Designing a minibinder for a Nonlabens PIN domain protein

The target is a PIN domain-containing protein from Nonlabens.

Target sequence: MKYFLDTNILVDLVTMRAPFGKVAAQLFETAKKEKWELFSSAISITTTHYILSKSLDNRSATEVIGKILDLLTIVPADSSILRRAVSHPISDYEDAVQFECAASLKGVDGFITRNKKDFKHASIPVFAPEEVLF

Starting binder sequence: NSSQREIIEFFLFRVELSLKLLASILKKLKNGSGESEEELIERFEEVAKLLVEQIADFAEMMKEWREEQ

Predicted starting complex, target first:
Amino acid sequence: MKYFLDTNILVDLVTMRAPFGKVAAQLFETAKKEKWELFSSAISITTTHYILSKSLDNRSATEVIGKILDLLTIVPADSSILRRAVSHPISDYEDAVQFECAASLKGVDGFITRNKKDFKHASIPVFAPEEVLF
Amino acid sequence: NSSQREIIEFFLFRVELSLKLLASILKKLKNGSGESEEELIERFEEVAKLLVEQIADFAEMMKEWREEQ
């Protein structure tokens, strides 16, 4: 299985806020057990670092990001992806960019987000994290 | 086996992250970060509770691995 993760899933994992931190940890654990390939974007990585640096110092946040990068494959966003996001029906531009990154993956099985309603009109399946954990 | 090793490595990452977060909260309480003391204590409790739950879940998983021999 190939799953692209929304930024909020990474944030949930590293902030450990209830109840979402536990679900995010279960997702990554299940991915190890089931040998899923997990993907995300550079925007998600930099956003997660920014949020984490408010809780930790900058160097510690960077070390954590290094470990996160061992768990994921990053899908690059080129100008083509950014331009398609401009005209995408998704109203939030960052969300549109993430979705276009996911759609550029060959054989992607789903986009995982806590906010499925923000990703209507999706060309690939959209799941809440709980929906792939059964 | 290799699946179990990867799961152990991920659990180790979660424990280390949790301890970094808890230590950071304690440093803020000690040094006076400008954040609400009540909010910092609530964050500490939240992270600590999740860590305890993760340890308990992992210990149960290891018991299941032993029983599958």
């Amino acid at each position: 299985m190939k799953y692209f993760l929304d930024t909020n899933i990474l944030v949930d994992l590293v902030t450990m806020r209830a109840p979402f931190g536990k679900v995010a940890a279960q997702l990554f654990e299940t991915a190890k057990k089931e040998k899923w390939e997990l993907f995300s974007s550079a925007i998600s990585i930099t956003t997660t670092h920014y949020i984490l640096s408010k809780s930790l110092d900058n160097r510690s946040a960077t070390e954590v990001i290094g470990k996160i990068l061992d768990l994921l494959t990053i899908v690059p966003a080129d100008s083509s992806i950014l331009r398609r996001a401009v005209s995408h029906p998704i109203s939030d531009y960052e969300d549109a960019v993430q979705f276009e990154c996911a759609a550029s993956l060959k054989g992607v099985d789903g986009f995982i987000t806590r906010n499925k309603k923000d990703f209507k009109h999706a060309s690939i399946p959209v799941f809440a994290p709980e929906e792939v954990l059964f | 086996n290799s699946s179990q090793r990867e799961i152990i490595e991920f659990f180790l990452f979660r424990v280390e992250l949790s301890l970094k977060l808890l230590a950071s909260i304690l440093k803020k309480l000690k040094n006076g970060s400008g954040e609400s003391e009540e909010e910092l204590i609530e964050r500490f409790e939240e992270v600590a509770k999740l860590l305890v739950e993760q340890i308990a879940d992992f210990a149960e998983m290891m018991k299941e691995w032993r029983e599958e021999q």

All structures and binding effects here are predicted by computation, not measured.

Q: Is any binding benefit expected from R43Y, in the binder's second helix?

A: Yes, a predicted benefit. Binder Arg43 hydrogen-bonds to the backbone of target Thr15 and lies against target Arg17, bringing two positive charges together. Tyrosine keeps both contacts without the charge, so relief of repulsion is the likely explanation. Binder Lys20 no longer rests on target Leu56, but the balance is favorable. This variant becomes the baseline, the best design so far and the one on which the next change is made.

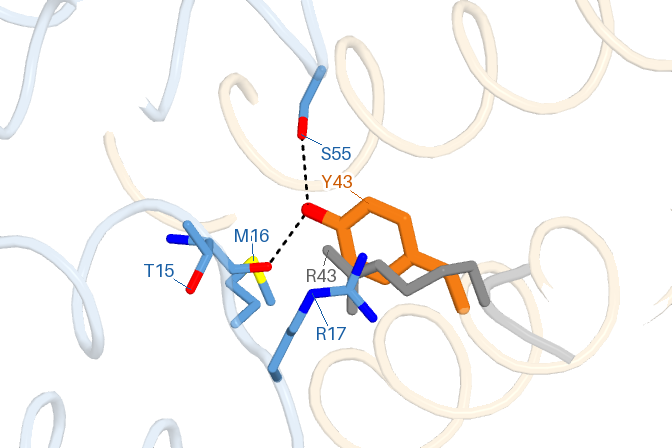
R43Y, with the old side chain in gray, the new one in orange, and target Thr15, Met16, Arg17 and Ser55 in blue. The close-ups each come from a single predicted structure, whose polar contacts are dashed; a bond that most other predictions lack is treated as absent in the text.

Q: In which direction do R14Q, in the first helix, and L50Y, in the second, together shift affinity?

A: Downward; affinity likely drops. Binder Arg14 lies against target Leu13 and Met16 and hydrogen-bonds to the Leu13 backbone, whereas the shorter glutamine only grazes the target. Binder Tyr50 keeps leucine's contacts with target Met16 and Lys22 but loses Gly21. New packing elsewhere on the first helix does not make up the difference. This step cannot divide the blame between the changes, and neither is kept.

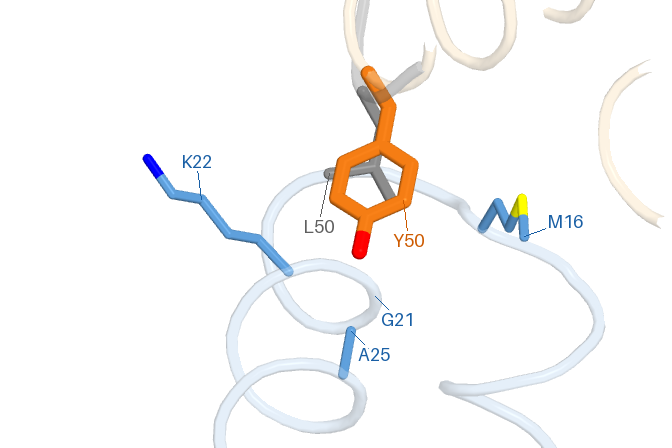
L50Y, shown with target Met16, Gly21, Lys22 and Ala25.

Q: Does E53D, in the second helix, raise predicted binding?

A: It doesn't; predicted binding is about flat. Binder Glu53 forms a salt bridge with target Lys22. Aspartate has the same charge but is one carbon shorter, and it makes no lasting contact. The bridge seems to contribute little, as is common for charge pairs exposed to water. The baseline keeps Glu53.

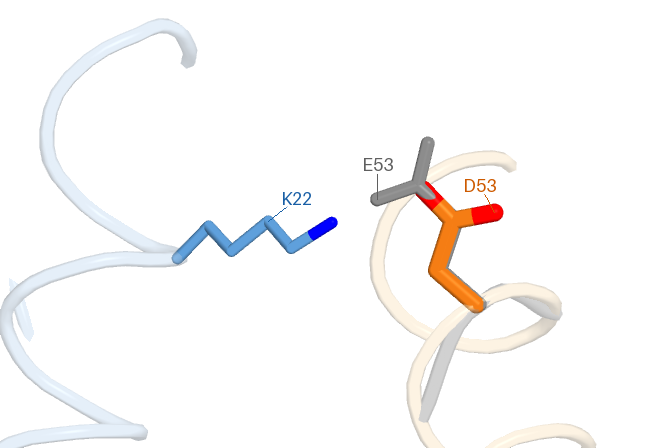
E53D, shown with target Lys22.

Q: Can a variant with E6R and L21V, both in the first helix, out-bind the baseline?

A: No, it is predicted to fall far short. Binder Glu6 forms a salt bridge with target Lys35, and arginine puts a like charge there instead. Binder Leu21 sits against target Met16 and Leu56, while the shorter valine only brushes target Val14 and Leu56. The salt bridges from binder Lys20 to target Glu63 and from binder Glu46 to target Arg17 also disappear. Repulsion and lost packing are both plausible causes, and both changes are dropped.

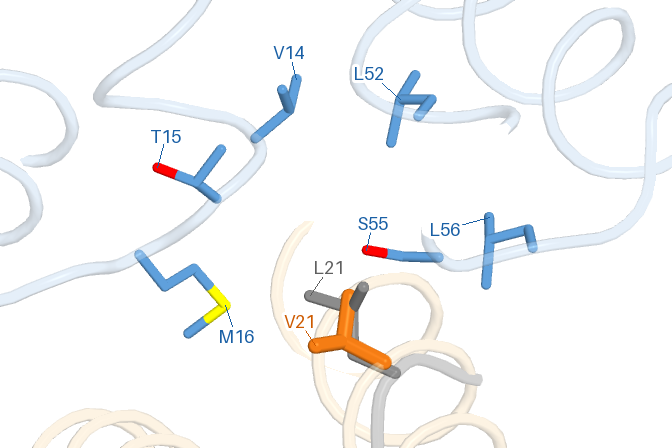
L21V, shown with target Val14, Thr15, Met16, Leu52, Ser55 and Leu56.

Q: Which is expected to bind more tightly, the baseline or a variant with E46I in the second helix?

A: The baseline, by a wide predicted margin. Binder Glu46 forms a salt bridge with target Arg17 and touches target Ala18, both in a loop. Isoleucine contacts both residues but cannot balance the arginine's charge, and binder Leu50 also loses touch with target Gly21. This salt bridge therefore appears to matter much more than the one made by binder Glu53. Glu46 stays.

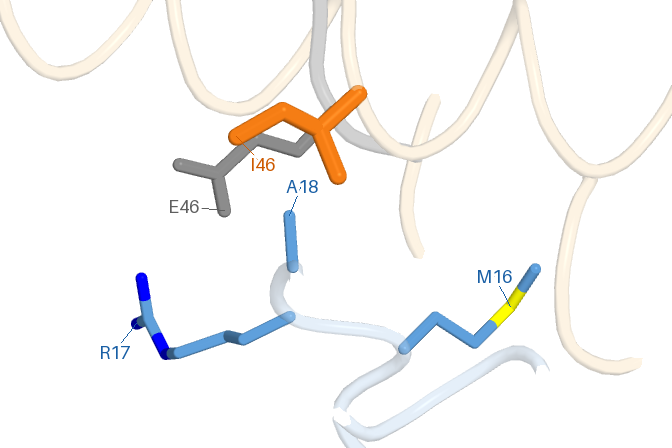
E46I, shown with target Met16, Arg17 and Ala18.

Q: Is there any predicted benefit from L50Q?

A: No benefit and no harm are predicted. Binder Leu50 lies across target Met16, Gly21 and Lys22. Glutamine gives up the last two, but stays against Met16 and hydrogen-bonds to its backbone. Binder Leu17 also gains contact with target Met16, and binder Lys20 with target Leu56. The gains may simply offset the losses, and the baseline is unchanged.

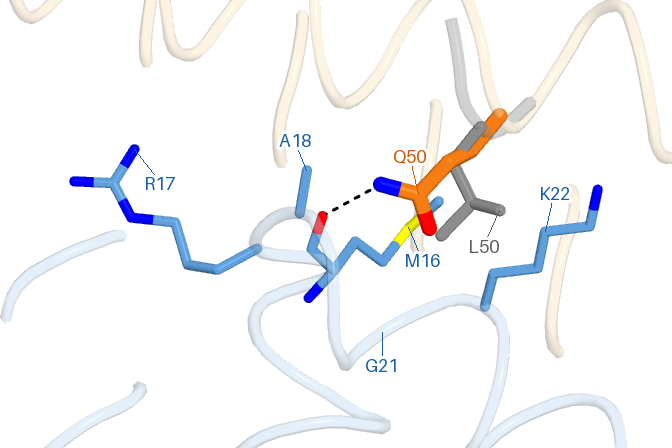
L50Q, shown with target Met16, Arg17, Ala18, Gly21 and Lys22.

Q: Which way does affinity move with S3W and F10N, both in the first helix?

A: Downward; affinity likely drops sharply. In the baseline, binder Ser3 hardly reaches target Lys35, while binder Phe10 nestles among target Leu13, Phe28, Glu29 and Leu71. The variant cannot be placed reliably on the target, so its contacts are unknown. Putting a small polar amide in place of a ring in that largely hydrophobic patch is a plausible cause, though the tryptophan may also contribute. Neither change is kept.

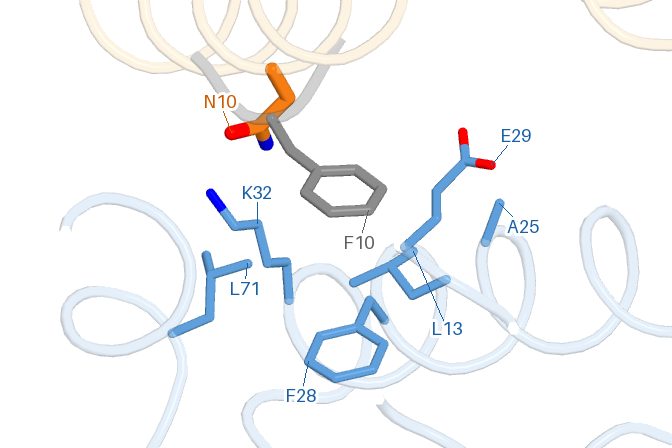
F10N, shown with target Leu13, Ala25, Phe28, Glu29, Lys32 and Leu71.

Q: Does L21I raise binding in the model?

A: It doesn't; it lowers predicted binding. Isoleucine at binder position 21 keeps the contact with target Met16 and picks up Thr15, but loses Leu56. It is the same size as leucine and branches closer to the backbone, which suggests that this site is sensitive to shape as well as hydrophobicity. The baseline keeps Leu21.

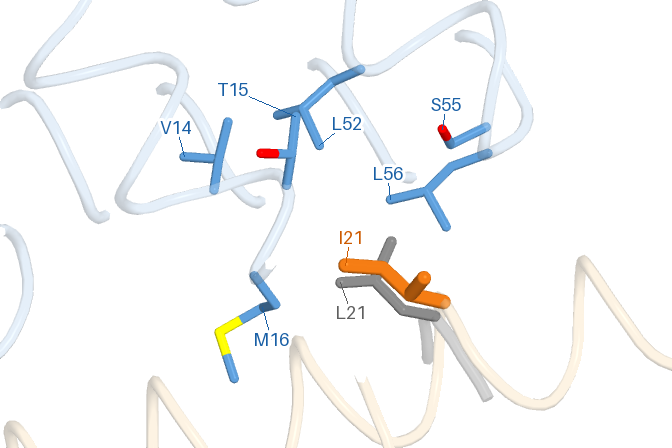
L21I, shown with target residues including Thr15, Met16 and Leu56.

Q: Can the L21A variant out-bind the baseline?

A: No, its computed binding is far weaker. Where binder Leu21 spans target Met16 and Leu56, alanine's methyl group holds no stable contact. Other interactions go too, including the hydrogen bond from binder Tyr43 to target Thr15, so leucine may help seat the binder against this region. A new salt bridge from binder Arg14 to target Glu29 does not compensate, and the change is discarded.

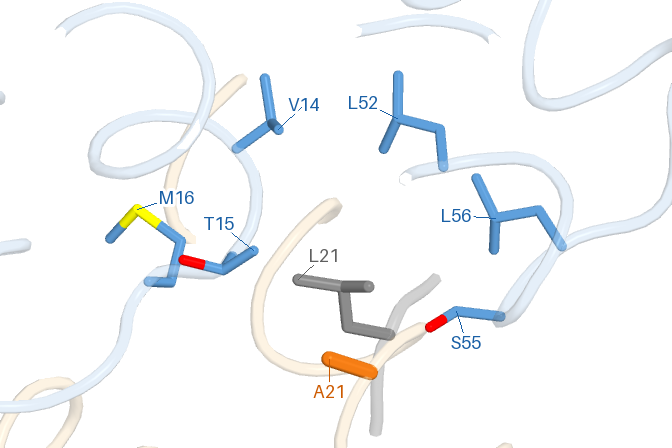
L21A, shown with target residues including Val14, Met16, Leu52 and Leu56.

Q: Between the baseline and a variant with S18A in the first helix, which should bind more tightly?

A: The S18A variant is predicted to. Serine and alanine at binder position 18 both touch target Met16, and with alanine the neighboring binder Leu17 reaches that methionine too. A hydroxyl is costly to bury without a hydrogen-bond partner, so a plain methyl group probably suits this nonpolar neighbor better. S18A joins R43Y in the baseline.

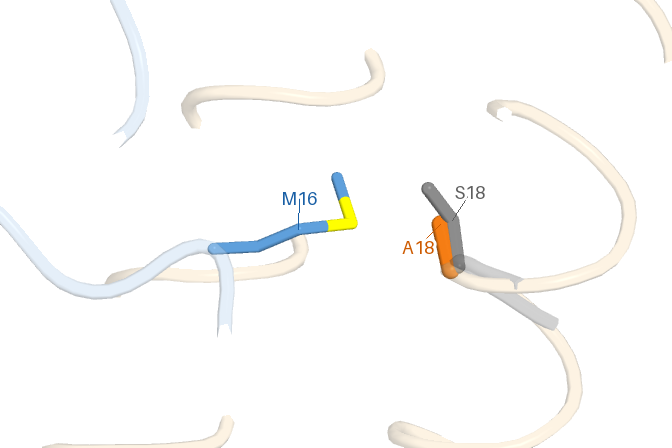
S18A, shown with target Met16.

Q: Does any binding benefit come from pairing I7N with F10W in the first helix?

A: The prediction shows neither benefit nor harm. Binder Trp10 keeps phenylalanine's contacts with target Phe28, Glu29 and Leu71, adds Ala25 and Lys32, and hydrogen-bonds to Glu29. Meanwhile binder Asn7 loses isoleucine's contact with target Lys33 and only skims Lys32. A larger ring seems to be tolerated, but the changes could either cancel out or each be neutral. Neither is carried forward.

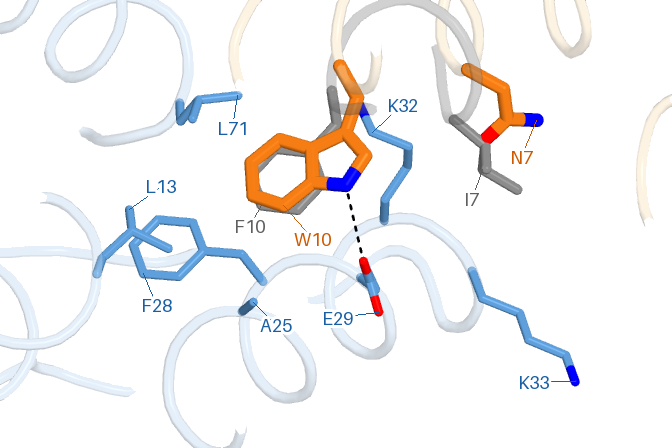
F10W and I7N, shown with target residues including Phe28, Glu29, Lys32, Lys33 and Leu71.

Q: In which direction does F13Y, in the first helix, shift affinity?

A: Downward; affinity is expected to fall. Binder Phe13 lies against Val64, Lys67, Ile68 and Leu71 on a target helix. Tyrosine keeps the first three and loses Leu71. Its only addition is a hydroxyl, which probably fits poorly on this mostly nonpolar surface. The baseline keeps Phe13.

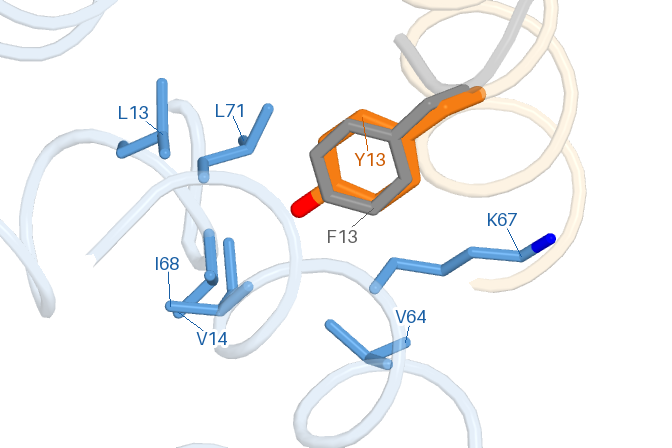
F13Y, shown with target Leu13, Val14, Val64, Lys67, Ile68 and Leu71.

Q: Does L21V on its own raise predicted binding?

A: It doesn't; predicted binding falls steeply. In the current baseline, binder Leu21 contacts target Thr15, Met16 and Leu56, and valine scarcely reaches the surface. Binder Phe13 also loses target Ile68, binder Leu17 loses target Met16, and binder Lys20 loses its salt bridge to target Glu63. The change is rejected.

Valine alone could thus account for the earlier result with E6R, leaving that change's own effect unknown. Across the series, both reach and shape seem to count: isoleucine is worse than leucine, and the smaller valine and alanine are far worse.

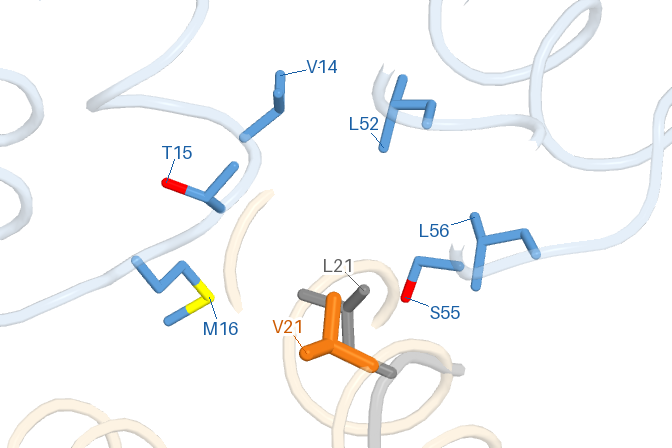
L21V, shown with target residues including Val14, Thr15, Met16 and Leu56.

Q: Can the L50F variant out-bind the baseline?

A: No, the prediction is roughly a tie. Phenylalanine keeps binder Leu50's contacts with target Met16, Gly21 and Lys22 and adds Ala25. Binder Phe10 gains target Leu13 and Ala25, while binder Arg14 trades its contacts with target Leu13 and Met16 for a salt bridge with target Glu29. There appears to be room for a ring, but the rearrangement brings no net gain, so the baseline stands.

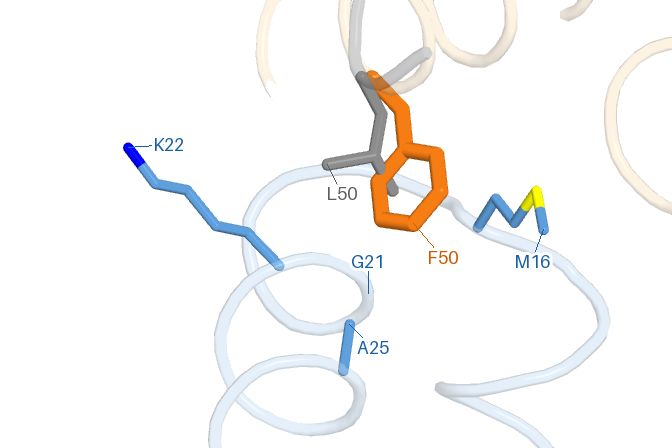
L50F, shown with target Met16, Gly21, Lys22 and Ala25.

Q: Which is modelled as the tighter binder, the baseline or a variant with I7A and L50G?

A: The baseline is predicted to be tighter. Binder Ala7 loses isoleucine's contact with target Lys33. Binder Gly50 has no side chain to cover target Met16, Gly21 and Lys22, and makes only glancing contact with target Met16 and Ala18. The salt bridge from binder Lys20 to target Glu63 is also lost. Reduced packing is a likely cause, and glycine may loosen the helix, but neither change is isolated here. Both are dropped.

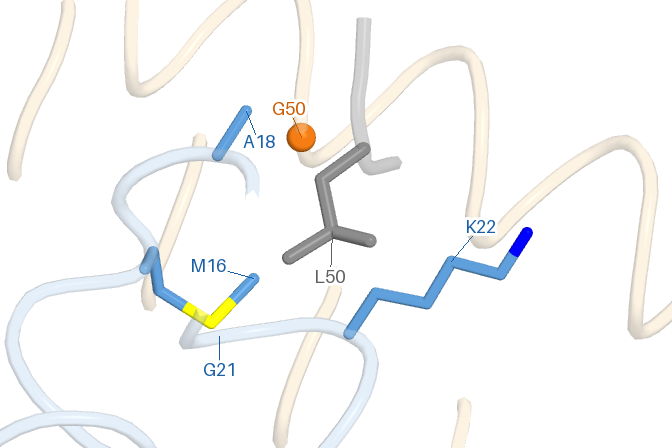
L50G, shown with target Met16, Ala18, Gly21 and Lys22.

Q: Is any binding benefit expected from Q4R, near the start of the first helix?

A: No predicted benefit, and no harm. Neither glutamine nor arginine at binder position 4 makes a persistent contact with the target, so the added charge presumably has little to act on. The baseline keeps Gln4.

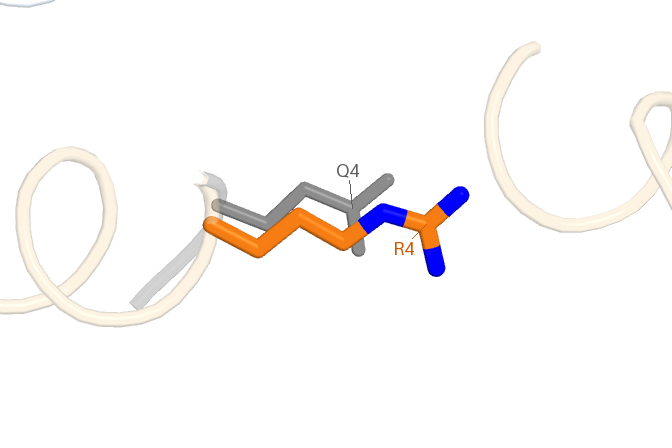
Q4R, with no target residue near enough to be drawn.

Q: Which way do I7L and L50Y together shift affinity?

A: Upward; affinity likely rises. Binder Ile7 touches only target Lys33, whereas leucine also reaches Glu29 and Lys32, whose side chains offer nonpolar stems beneath their charged tips. Binder Tyr50 keeps leucine's contacts with target Met16, Gly21 and Lys22 and adds Ala25. Binder Phe10 gains target Leu13, Ala25 and Lys32, while binder Arg14 lets go of target Leu13 and Met16.

Broader packing along the target helix from Gly21 to Lys33 may explain the gain, though neither change can be credited alone. L50Y also appeared in the unfavorable pair with R14Q, so the accompanying changes seem to matter. Both I7L and L50Y are kept.

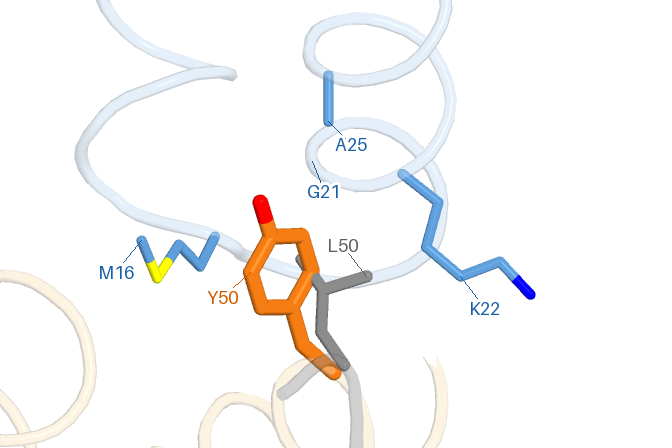
L50Y, shown alongside target Met16, Gly21, Lys22 and Ala25.

The best design overall carries I7L, S18A, R43Y and L50Y. It is predicted to bind far better than the starting design, and its interface is modelled with confidence.

Final binder sequence: NSSQRELIEFFLFRVELALKLLASILKKLKNGSGESEEELIEYFEEVAKYLVEQIADFAEMMKEWREEQ

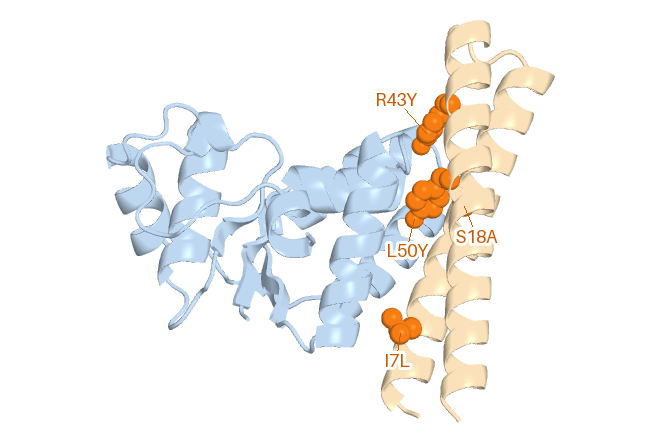
The whole final complex, with the target in pale blue, the binder in pale orange, and the side chains that differ from the start as orange spheres.

For this target, the predictions favor a well-fitted hydrophobic face on the binder's first helix. Binder Phe10 supplies a ring for the patch around target Phe28 and Leu71, and binder Phe13 supplies one for target Val64 and Lys67. Target Met16 is surrounded by binder Leu17, Ala18, Leu21, Val47 and Tyr50. Within that group, position 18 favors alanine over serine, and position 21 favors leucine, the only residue tried there that spans target Met16 and Leu56.

On the second helix, the predictions favor a negative charge at binder position 46 and a neutral tyrosine at 43, both beside target Arg17. Binder position 50 is more permissive, accepting leucine, glutamine or phenylalanine about equally, and the best result pairs tyrosine there with leucine at 7. The changes tried at binder positions 4 and 53 make little difference.

The predictions argue against shortening binder Leu21 or moving its branch point, adding a hydroxyl to binder Phe13, and leaving target Arg17 without its acidic partner or beside another positive charge. A small polar residue at binder position 10, glutamine at 14, and very small residues at 7 and 50 also call for caution, although that evidence comes only from paired changes.